Editing a nanobody against an MPN family protein

The target is a Mov34/MPN/PAD-1 family protein from Bacteroidota, possibly a single domain of it. The nanobody covers a surface of phenylalanine-rich loop, neighbouring loops and strands, and one side of a helix. All structures and binding effects here come from computer modelling, not experiment.

Target: MSNMCKAIRFKLPNNEILQINGDVIKKLSSFKQIESKSTEAGGILLGRIIKETNHLIIDELTIPSHNDVRKRFYFKRNKNSHQEIVDIRWLESDKTENYFGEWHTHAEDIPIPSSVDKNDWRRRVKEDKLFLFFLISIIVGRKNIGVWLTDKNKKTVKLRKINVGI

Starting nanobody: EVQLVESGGGLVQPGGSLRLSCTASGMISGSFEIGWYRQAPGNQRELAATIDSVDLANYADSVKGRFTISRDKNTVYLQMNSLKPEDTAVYYCHLQLKENWRDSPTYWGQGTQVTVSS

Predicted starting complex, target first:
């Protein structure tokens, strides 16, 4: 257990915290595109709001399914397969676990969203039935994970990682 | 049932300023968006400004740079500067809550008149 991933925290625009739990980080890291023929992976981020603090917690994700399209530089999730998991988790959690956004991998060390990624995120924030009024997006690179927030103003900002301190 | 109480409207000369406020009954928390839509006579109601639970603001192009929305707990403020006759409208406070990904109930205030005399 000495190799368990720790949670990672990011600063939201209102100075509250977005936390990604360690087990989520571990699952995301298992899909890194390390080998030359590795395909992109992706899915949906699930999470909850901590009422006492208004912090956001991402504590679950969906993973690639048989029906997803996966290529070295392209991932398209099968909407029905992932939506079924979202619905099940929402009901099982007594309606506290909700759709927060999406994740996918890039075959690069330090991930940067493409124009296609940004356009897709802007479309999702307008068209998807999100629990938040914005979309959280994670891109998993080989060496780093990036986290972005897209609002309905079509602005995408990279969230700043918070160093764990006292 | 959430109720929205607006104030701060009135008559002002072009170039003047007004500050609107809207208070939601009870505490609002979790996932929400609150702000103002406006409606001039004969027109459809349109977005003026909103702010969400993480303090991200959204403005109509026609008010950017002149209007500033801000929030303190369950009260939202709209500072309207450099007012133009085109800003004359009834301003309605609007709250949208997200109870879950399916249910997003909305609430409207009674409206407050803003009149910018030419």
């Amino acid at each position: 257990m000495s190799n368990m991933c720790k949670a990672i925290r990011f600063k939201l625009p209102n100075n509250e915290i977005l936390q990604i739990n360690g087990d989520v980080i571990k699952k995301l890291s298992s899909f890194k595109q390390i080998e030359s023929k590795s395909t992109e992976a992706g899915g949906i981020l699930l999470g909850r709001i901590i009422k006492e603090t208004n912090h956001l917690i991402i504590d679950e994700l969906t993973i690639p399914s048989h029906n997803d399209v996966r290529k070295r530089f392209y991932f398209k999730r099968n909407k029905n397969s992932h939506q079924e998991i979202v619905d099940i988790r929402w009901l099982e959690s007594d309606k506290t676990e909700n759709y927060f956004g999406e994740w996918h991998t890039h075959a690069e060390d330090i991930p940067i969203p493409s124009s296609v990624d940004k356009n897709d995120w802007r479309r999702r924030v307008k068209e998807d039935k999100l629990f938040l009024f914005f979309l959280i997006s994670i891109i998993v690179g080989r060496k780093n994970i990036g986290v972005w927030l897209t609002d309905k103003n079509k602005k995408t900002v990279k969230l700043r990682k918070i160093n764990v301190g006292i | 049932e959430v109720q929205l109480v607006e104030s701060g409207g009135g008559l002002v000369q072009p170039g003047g300023s007004l500050r609107l406020s809207c208070t939601a009954s009870g505490m609002i928390s979790g996932s929400f968006e609150i702000g103002w839509y406006r409606q001039a006579p004969g027109n459809q109601r349109e977005l003026a400004a909103t702010i969400d639970s993480v303090d991200l603001a959204n403005y109509a192009d026609s008010v950017k740079g002149r209007f500033t929305i801000s929030r303190d707990k369950n009260t939202v403020y709209l500072q309207m500067n450099s007012l133009k006759p085109e800003d004359t409208a009834v301003y309605y406070c609007h709250l949208q809550l997200k109870e879950n990904w399916r249910d997003s109930p909305t609430y409207w205030g009674q409206g407050t008149q803003v009149t910018v005399s030419s």

Numbering runs sequentially along each chain, not by an antibody scheme. Edited residues belong to the nanobody, and the residues they touch belong to the target. Each variant is compared with the parent sequence, the best design so far.

N100I replaces a CDR3 asparagine that rests against Trp90 on the target's helix. Is this variant worth synthesizing for tighter binding? Prediction: no, it probably binds far worse. The model cannot place it reliably. A branched, nonpolar side chain may disturb the loop's shape, though no contacts are available to confirm that.

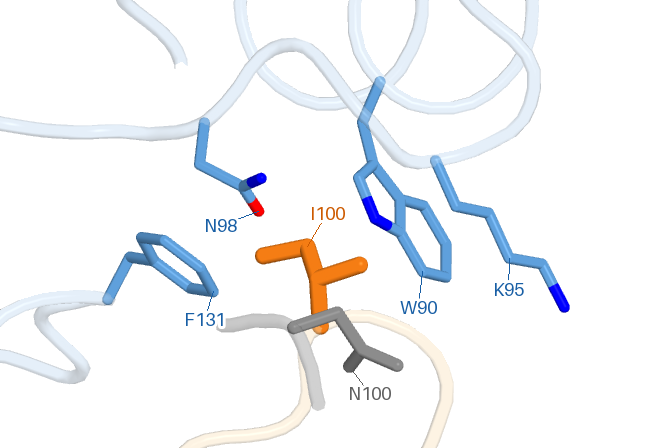
N100I laid onto the parent's pose near target Trp90, with the old side chain gray, the new one orange and target residues blue. Throughout, dashed lines are the polar contacts of just the one model drawn; the text goes by what most predictions agree on, which may be fewer bonds.

F32E/D52T changes CDR1 Phe32, which grazes target Phe133, and CDR2 Asp52, which grazes Phe133 and Phe134. Is it better, worse or a tie? Prediction: a tie. Both new residues only brush Phe133, so these side chains probably contribute little directly.

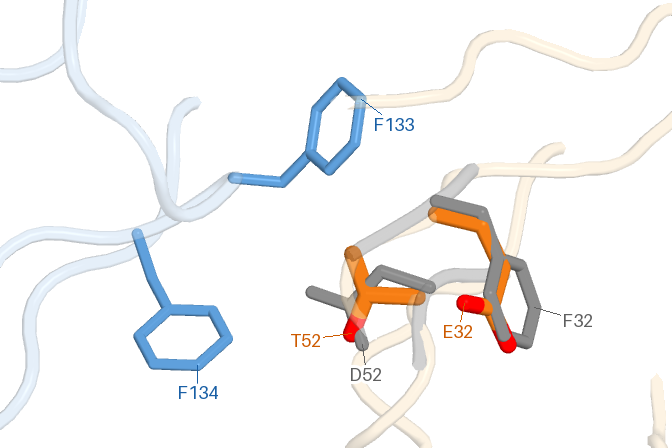
F32E/D52T beside target Phe133 and Phe134.

S53V/V54Q alters two CDR2 residues whose backbones hydrogen-bond to target Asn14; Val54 also lies against Asn14 and Phe134. Would ordering it give a better binder? Prediction: no, a much worse one. No dependable pose emerges. A polar glutamine may suit the phenylalanine poorly, but either edit could be responsible.

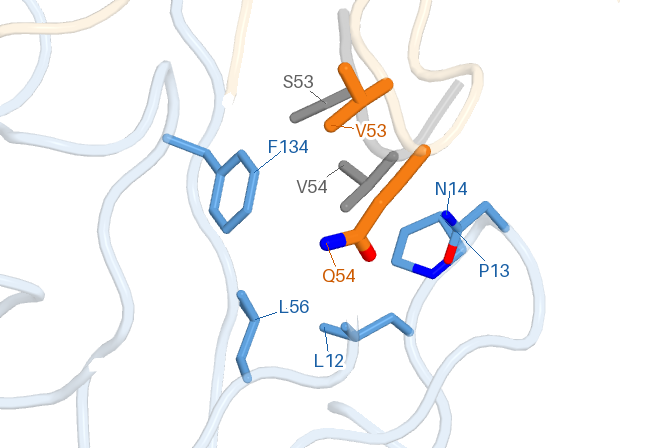
S53V/V54Q laid onto the parent's pose near target Pro13, Asn14 and Phe134.

L56I/N100Y changes CDR2 Leu56, which touches target Pro13 and Leu149, and Asn100, next to target Trp90. Is this a better, worse or equivalent binder? Prediction: a worse binder. Its placement is uncertain. Losing Asn100 again accompanies a setback, although the two edits cannot be separated here.

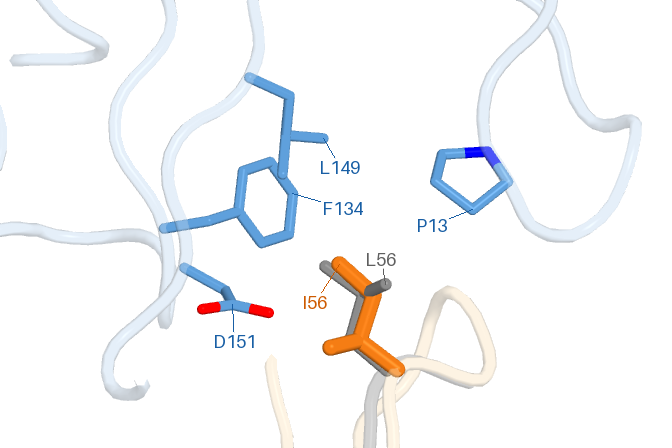
L56I near target Pro13, Phe134 and Leu149.

E33I/E99N replaces CDR1 Glu33, which lies against target Phe133 and forms a salt bridge with Lys152, and CDR3 Glu99, which skims Phe131. Gain, loss or wash? Prediction: a large loss. The model finds no convincing complex. Isoleucine cannot pair with a lysine's charge, a plausible cause, though E99N may contribute.

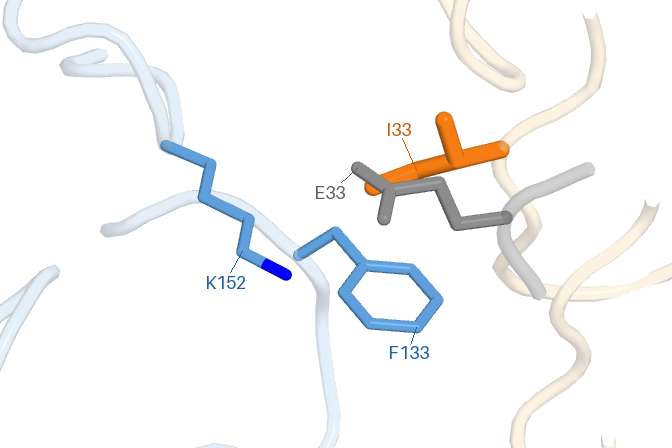
E33I beside target Phe133 and Lys152.

S31W/T50R changes CDR1 Ser31, which touches target Phe131 and hydrogen-bonds to its backbone, and CDR2 Thr50, at the fringe of Lys152. Would it bind less well than the parent sequence? Prediction: yes, far less well. No pose can be trusted. Tryptophan may crowd the serine's site, and arginine may repel the lysine.

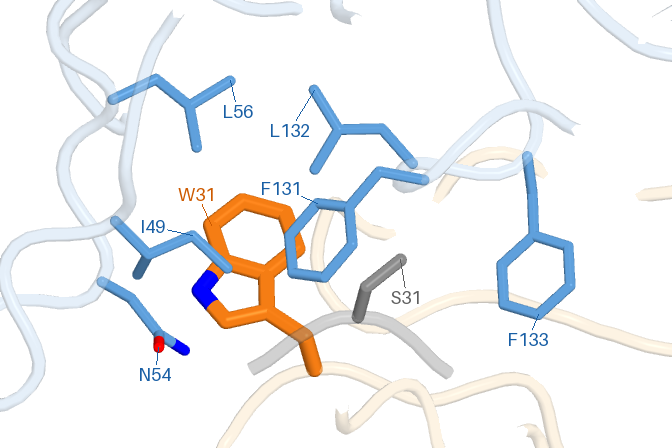
S31W near target Phe131, Leu132 and Phe133.

V54I adds a carbon to the valine that meets target Asn14 and Phe134. Is it worth synthesizing? Prediction: yes, it likely binds more tightly. Ile54 keeps those contacts and the backbone hydrogen bond, and also reaches Pro13, probably filling this nonpolar patch more completely. It joins the parent sequence.

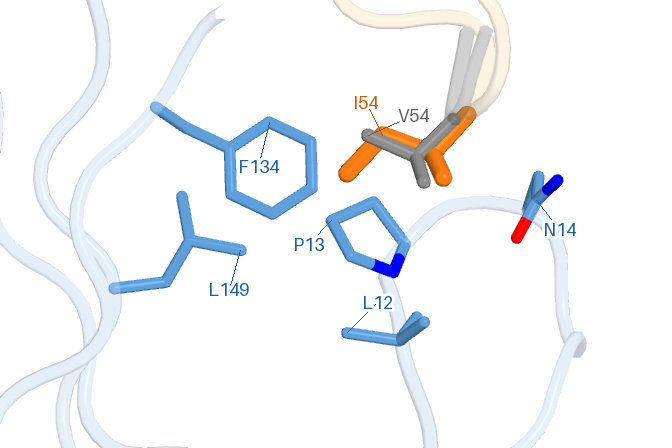
V54I among target Pro13, Asn14 and Phe134.

F32Y/I54V adds a hydroxyl to Phe32, at the edge of target Phe133, and shortens Ile54, which touches Pro13, Asn14 and Phe134. Better, worse or tie? Prediction: much worse. Tyr32 stays peripheral, Val54 trades Pro13 for Leu12, and nanobody Ala57 loses its backbone hydrogen bond to target Asn153. Undoing the isoleucine probably explains at least part of the drop.

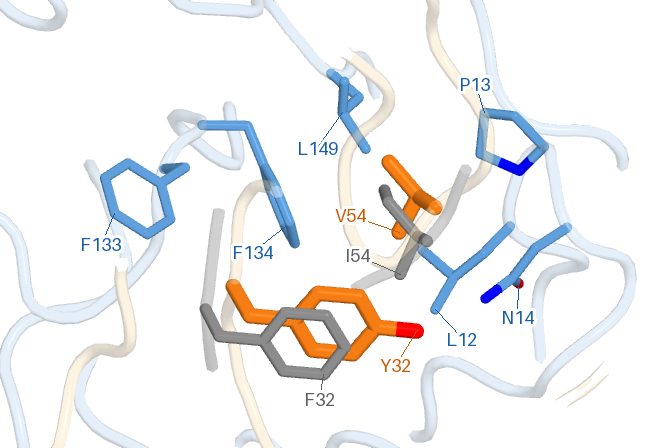
F32Y/I54V with target Leu12, Pro13, Phe133 and Phe134.

D52P puts proline in place of the aspartate that skirts target Phe133 and Phe134. Would ordering it improve on the parent sequence? Prediction: no, it is a far worse binder. Pro52 settles against Phe133, but the pose shifts. Nanobody Asn100 gains hydrogen bonds to target Asn98 and Tyr99, while Ser53 loses its bond to Asn14 and Ile54 its packing against Pro13 and Asn14. Proline's rigid backbone probably distorts CDR2.

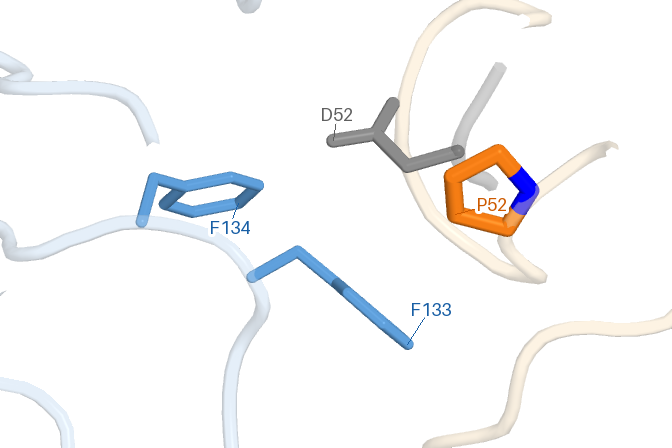
D52P beside target Phe133 and Phe134.

S31G/L56Y removes the serine side chain at target Phe131 and enlarges Leu56, which now touches Pro13. Better binder, worse or equivalent? Prediction: a much worse binder. The model cannot settle on a placement. Glycine gives up a hydrogen-bonding hydroxyl and tyrosine may be too bulky; either could account for it.

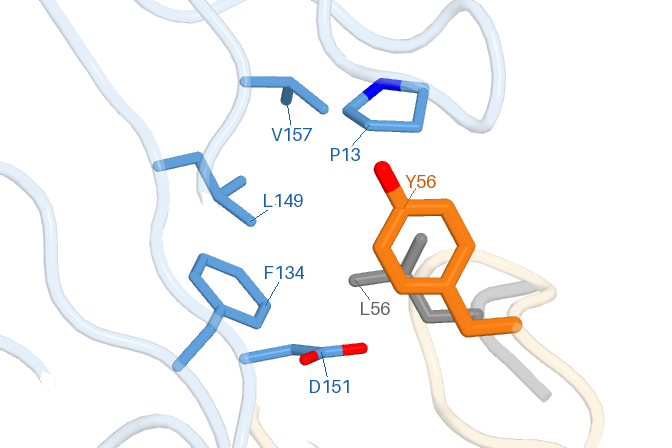
L56Y near target Pro13, Phe134 and Leu149.

Y59G strips the ring from a CDR2 tyrosine that has no lasting contact with the target. Gain, loss or wash? Prediction: a wash. Glycine makes no steady contact either, consistent with a position outside the interface. The parent sequence keeps its tyrosine.

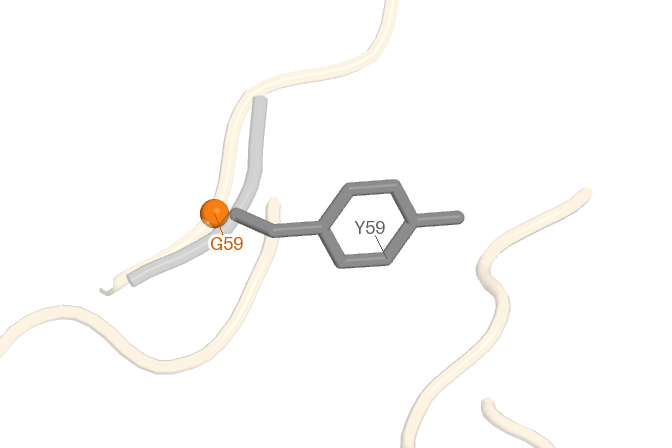
Y59G, with no target residue close enough to draw.

Q96E/W101N edits CDR3. Gln96 lies against target Phe133, while Trp101, in the current parent, spans Val86, Trp90, Asn98, Lys129 and Phe131, with a backbone hydrogen bond to Asn98. Would this variant bind less well? Prediction: no, it would bind better. Glu96 retains Phe133. Asn101 keeps Trp90 and Asn98 and adds a hydrogen bond to the backbone of target Tyr99, and nanobody Lys98 gains contact with Leu132. A smaller polar residue may let the loop sit better, though Glu96 could equally deserve credit. Both edits carry forward.

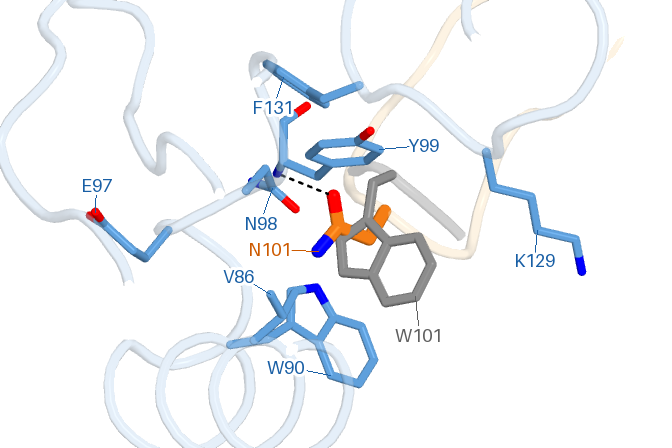
W101N near target Trp90, Asn98 and Tyr99.

S53L/K98R changes Ser53, by now only grazing target Asn14, and CDR3 Lys98, which runs along Leu130 through Phe133 and hydrogen-bonds to the Leu130 backbone. Is it worth making? Prediction: yes, binding likely tightens. Leu53 nestles against Ile49 and Phe134, and its backbone bonds to target Asn54. Arg98 keeps the Leu130 bond and lies against Lys129, Phe131 and Phe133. Nanobody Asn101 exchanges its Trp90 contact and Asn98 bond for a bond to Gln83, and Glu99 gains a backbone bond to Trp90. Added nonpolar burial plausibly helps, but neither edit is isolated. Both enter the parent sequence.

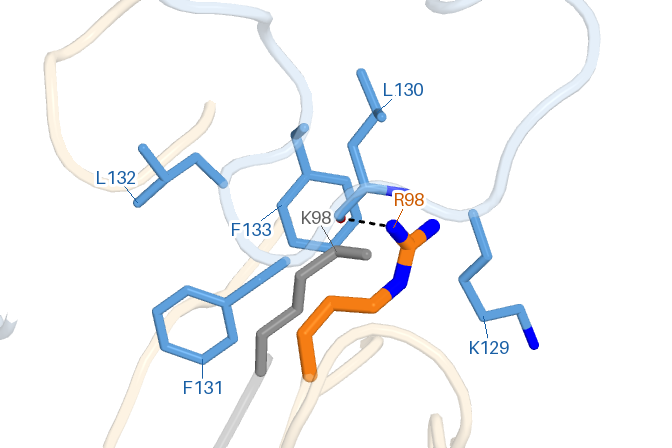
K98R along target Lys129 through Phe133.

R98F swaps that arginine, with its bond to the target's Leu130 backbone, for an aromatic ring. Better, worse or tie? Prediction: far worse. Phe98 still touches Lys129, Leu130, Phe131 and Phe133, and nanobody Ser104 gains a hydrogen bond to Lys129, but the Leu130 bond disappears. Lysine and arginine both supplied it, suggesting that this position needs a long hydrogen-bond donor even among phenylalanines.

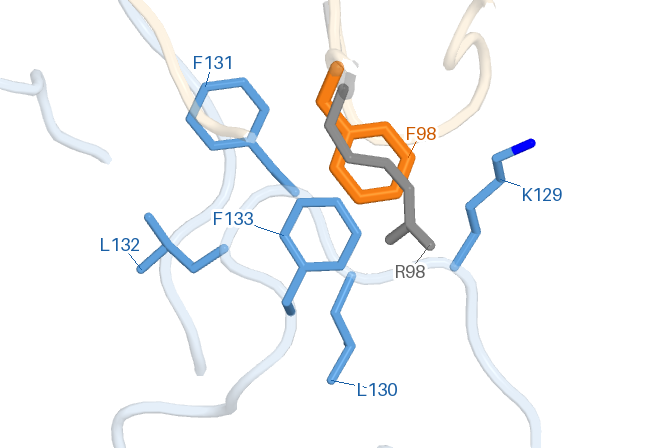
R98F beside target Leu130, Phe131 and Phe133.

D52T/T106D replaces Asp52, now against target Phe134, and CDR3 Thr106, which has no steady partner. Would ordering it give a better binder? Prediction: no, an equivalent one. Thr52 only brushes Phe133 and Phe134, and Asp106 stays clear. New contacts elsewhere, including nanobody Ile54 with target Leu12, bring no evident benefit. Position 52 again appears to tolerate threonine.

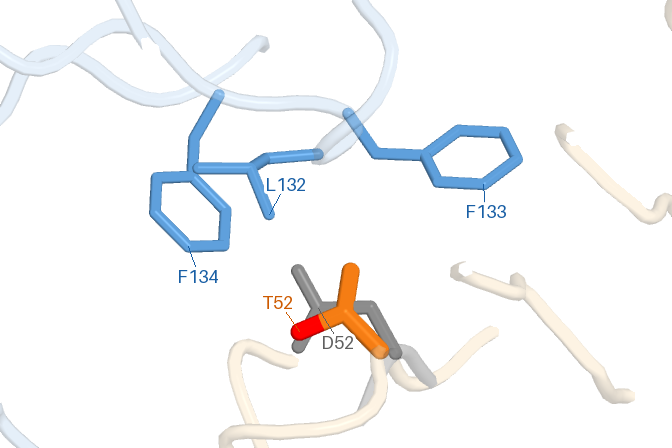
D52T near target Leu132, Phe133 and Phe134.

L56I/E99Q changes Leu56, currently against target Pro13 and Phe134, and Glu99, whose backbone bonds to Trp90. Better binder, worse or equivalent? Prediction: equivalent. Ile56 touches Asp151 instead, and Gln99 keeps the bond, which needs no side-chain charge. This points toward N100Y as the problem in L56I/N100Y, although the parent sequence has changed since.

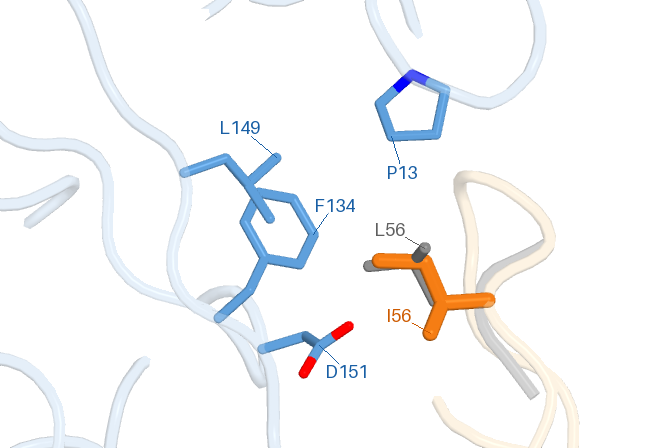
L56I among target Pro13, Phe134 and Asp151.

F32Y, alone this time, changes the ring that skims target Phe133. Gain, loss or wash? Prediction: a wash. Tyr32 makes only glancing contact with target Asn54 and Phe133. That supports blaming valine for the F32Y/I54V loss, with the same caution about a different parent.

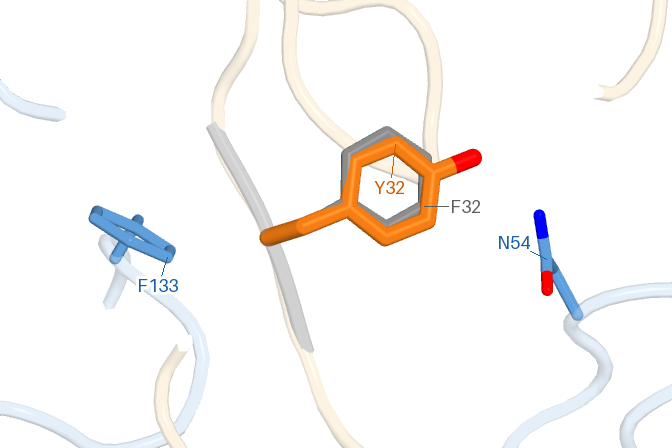
F32Y beside target Asn54 and Phe133.

L53Y/I54Q replaces Leu53, against target Ile49 and Phe134, and Ile54, against Pro13, Asn14 and Phe134. Would it bind less well than the parent sequence? Prediction: yes, much less well. The model offers no reliable pose. Both variants carrying Gln54 fare badly, suggesting that this patch favors hydrocarbon, but each also changes position 53.

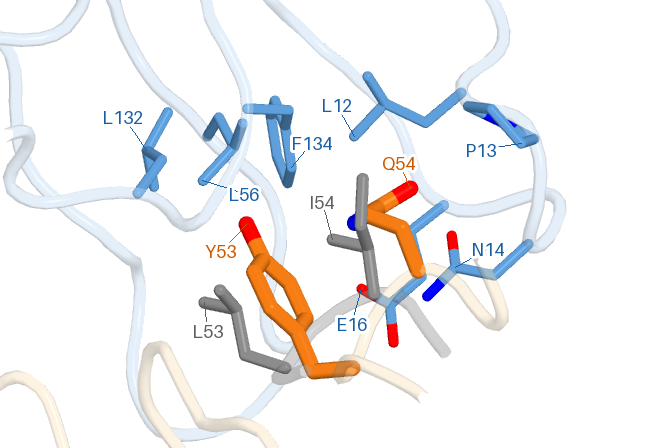
L53Y/I54Q near target Pro13, Asn14 and Phe134.

The best design overall carries S53L/V54I/Q96E/K98R/W101N. It has a confidently modelled interface and is predicted to bind far better than the starting nanobody.

Final nanobody: EVQLVESGGGLVQPGGSLRLSCTASGMISGSFEIGWYRQAPGNQRELAATIDLIDLANYADSVKGRFTISRDKNTVYLQMNSLKPEDTAVYYCHLELRENNRDSPTYWGQGTQVTVSS

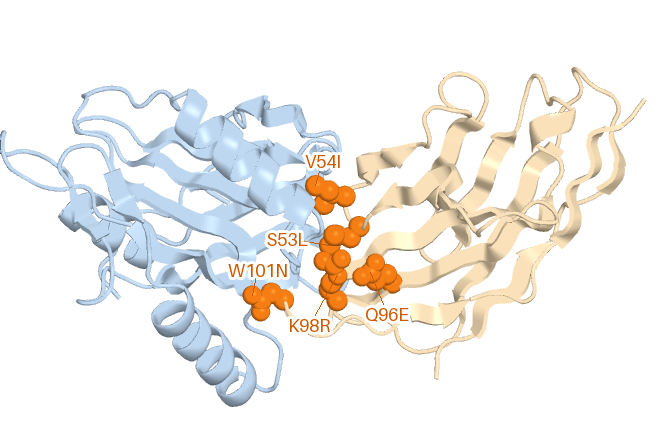
The final complex, target pale blue and nanobody pale orange, with side chains that differ from the start as orange spheres.

The predictions favor a binder that grips the target's loop from Lys129 to Phe134. In CDR2, they favor aliphatic side chains around target Pro13, Ile49 and Phe134: isoleucine at 54, leucine at 53, and leucine or isoleucine at 56. In CDR3, they favor arginine or lysine at 98 to reach the target's Leu130 backbone, and asparagine at 100 beside Trp90. Glu96 and Asn101 are supported as a pair, and Arg102 retains its salt bridge to target Asp87. In CDR1, they favor keeping Ser31 for the Phe131 backbone and Glu33 for Lys152, though both were only changed alongside other edits.

Nanobody positions 32, 59 and 106 appear permissive. The predictions argue against proline at 52, phenylalanine at 98 and isoleucine at 100, and less certainly against glutamine at 54 and large aromatics at 31, 53, 56 or 100.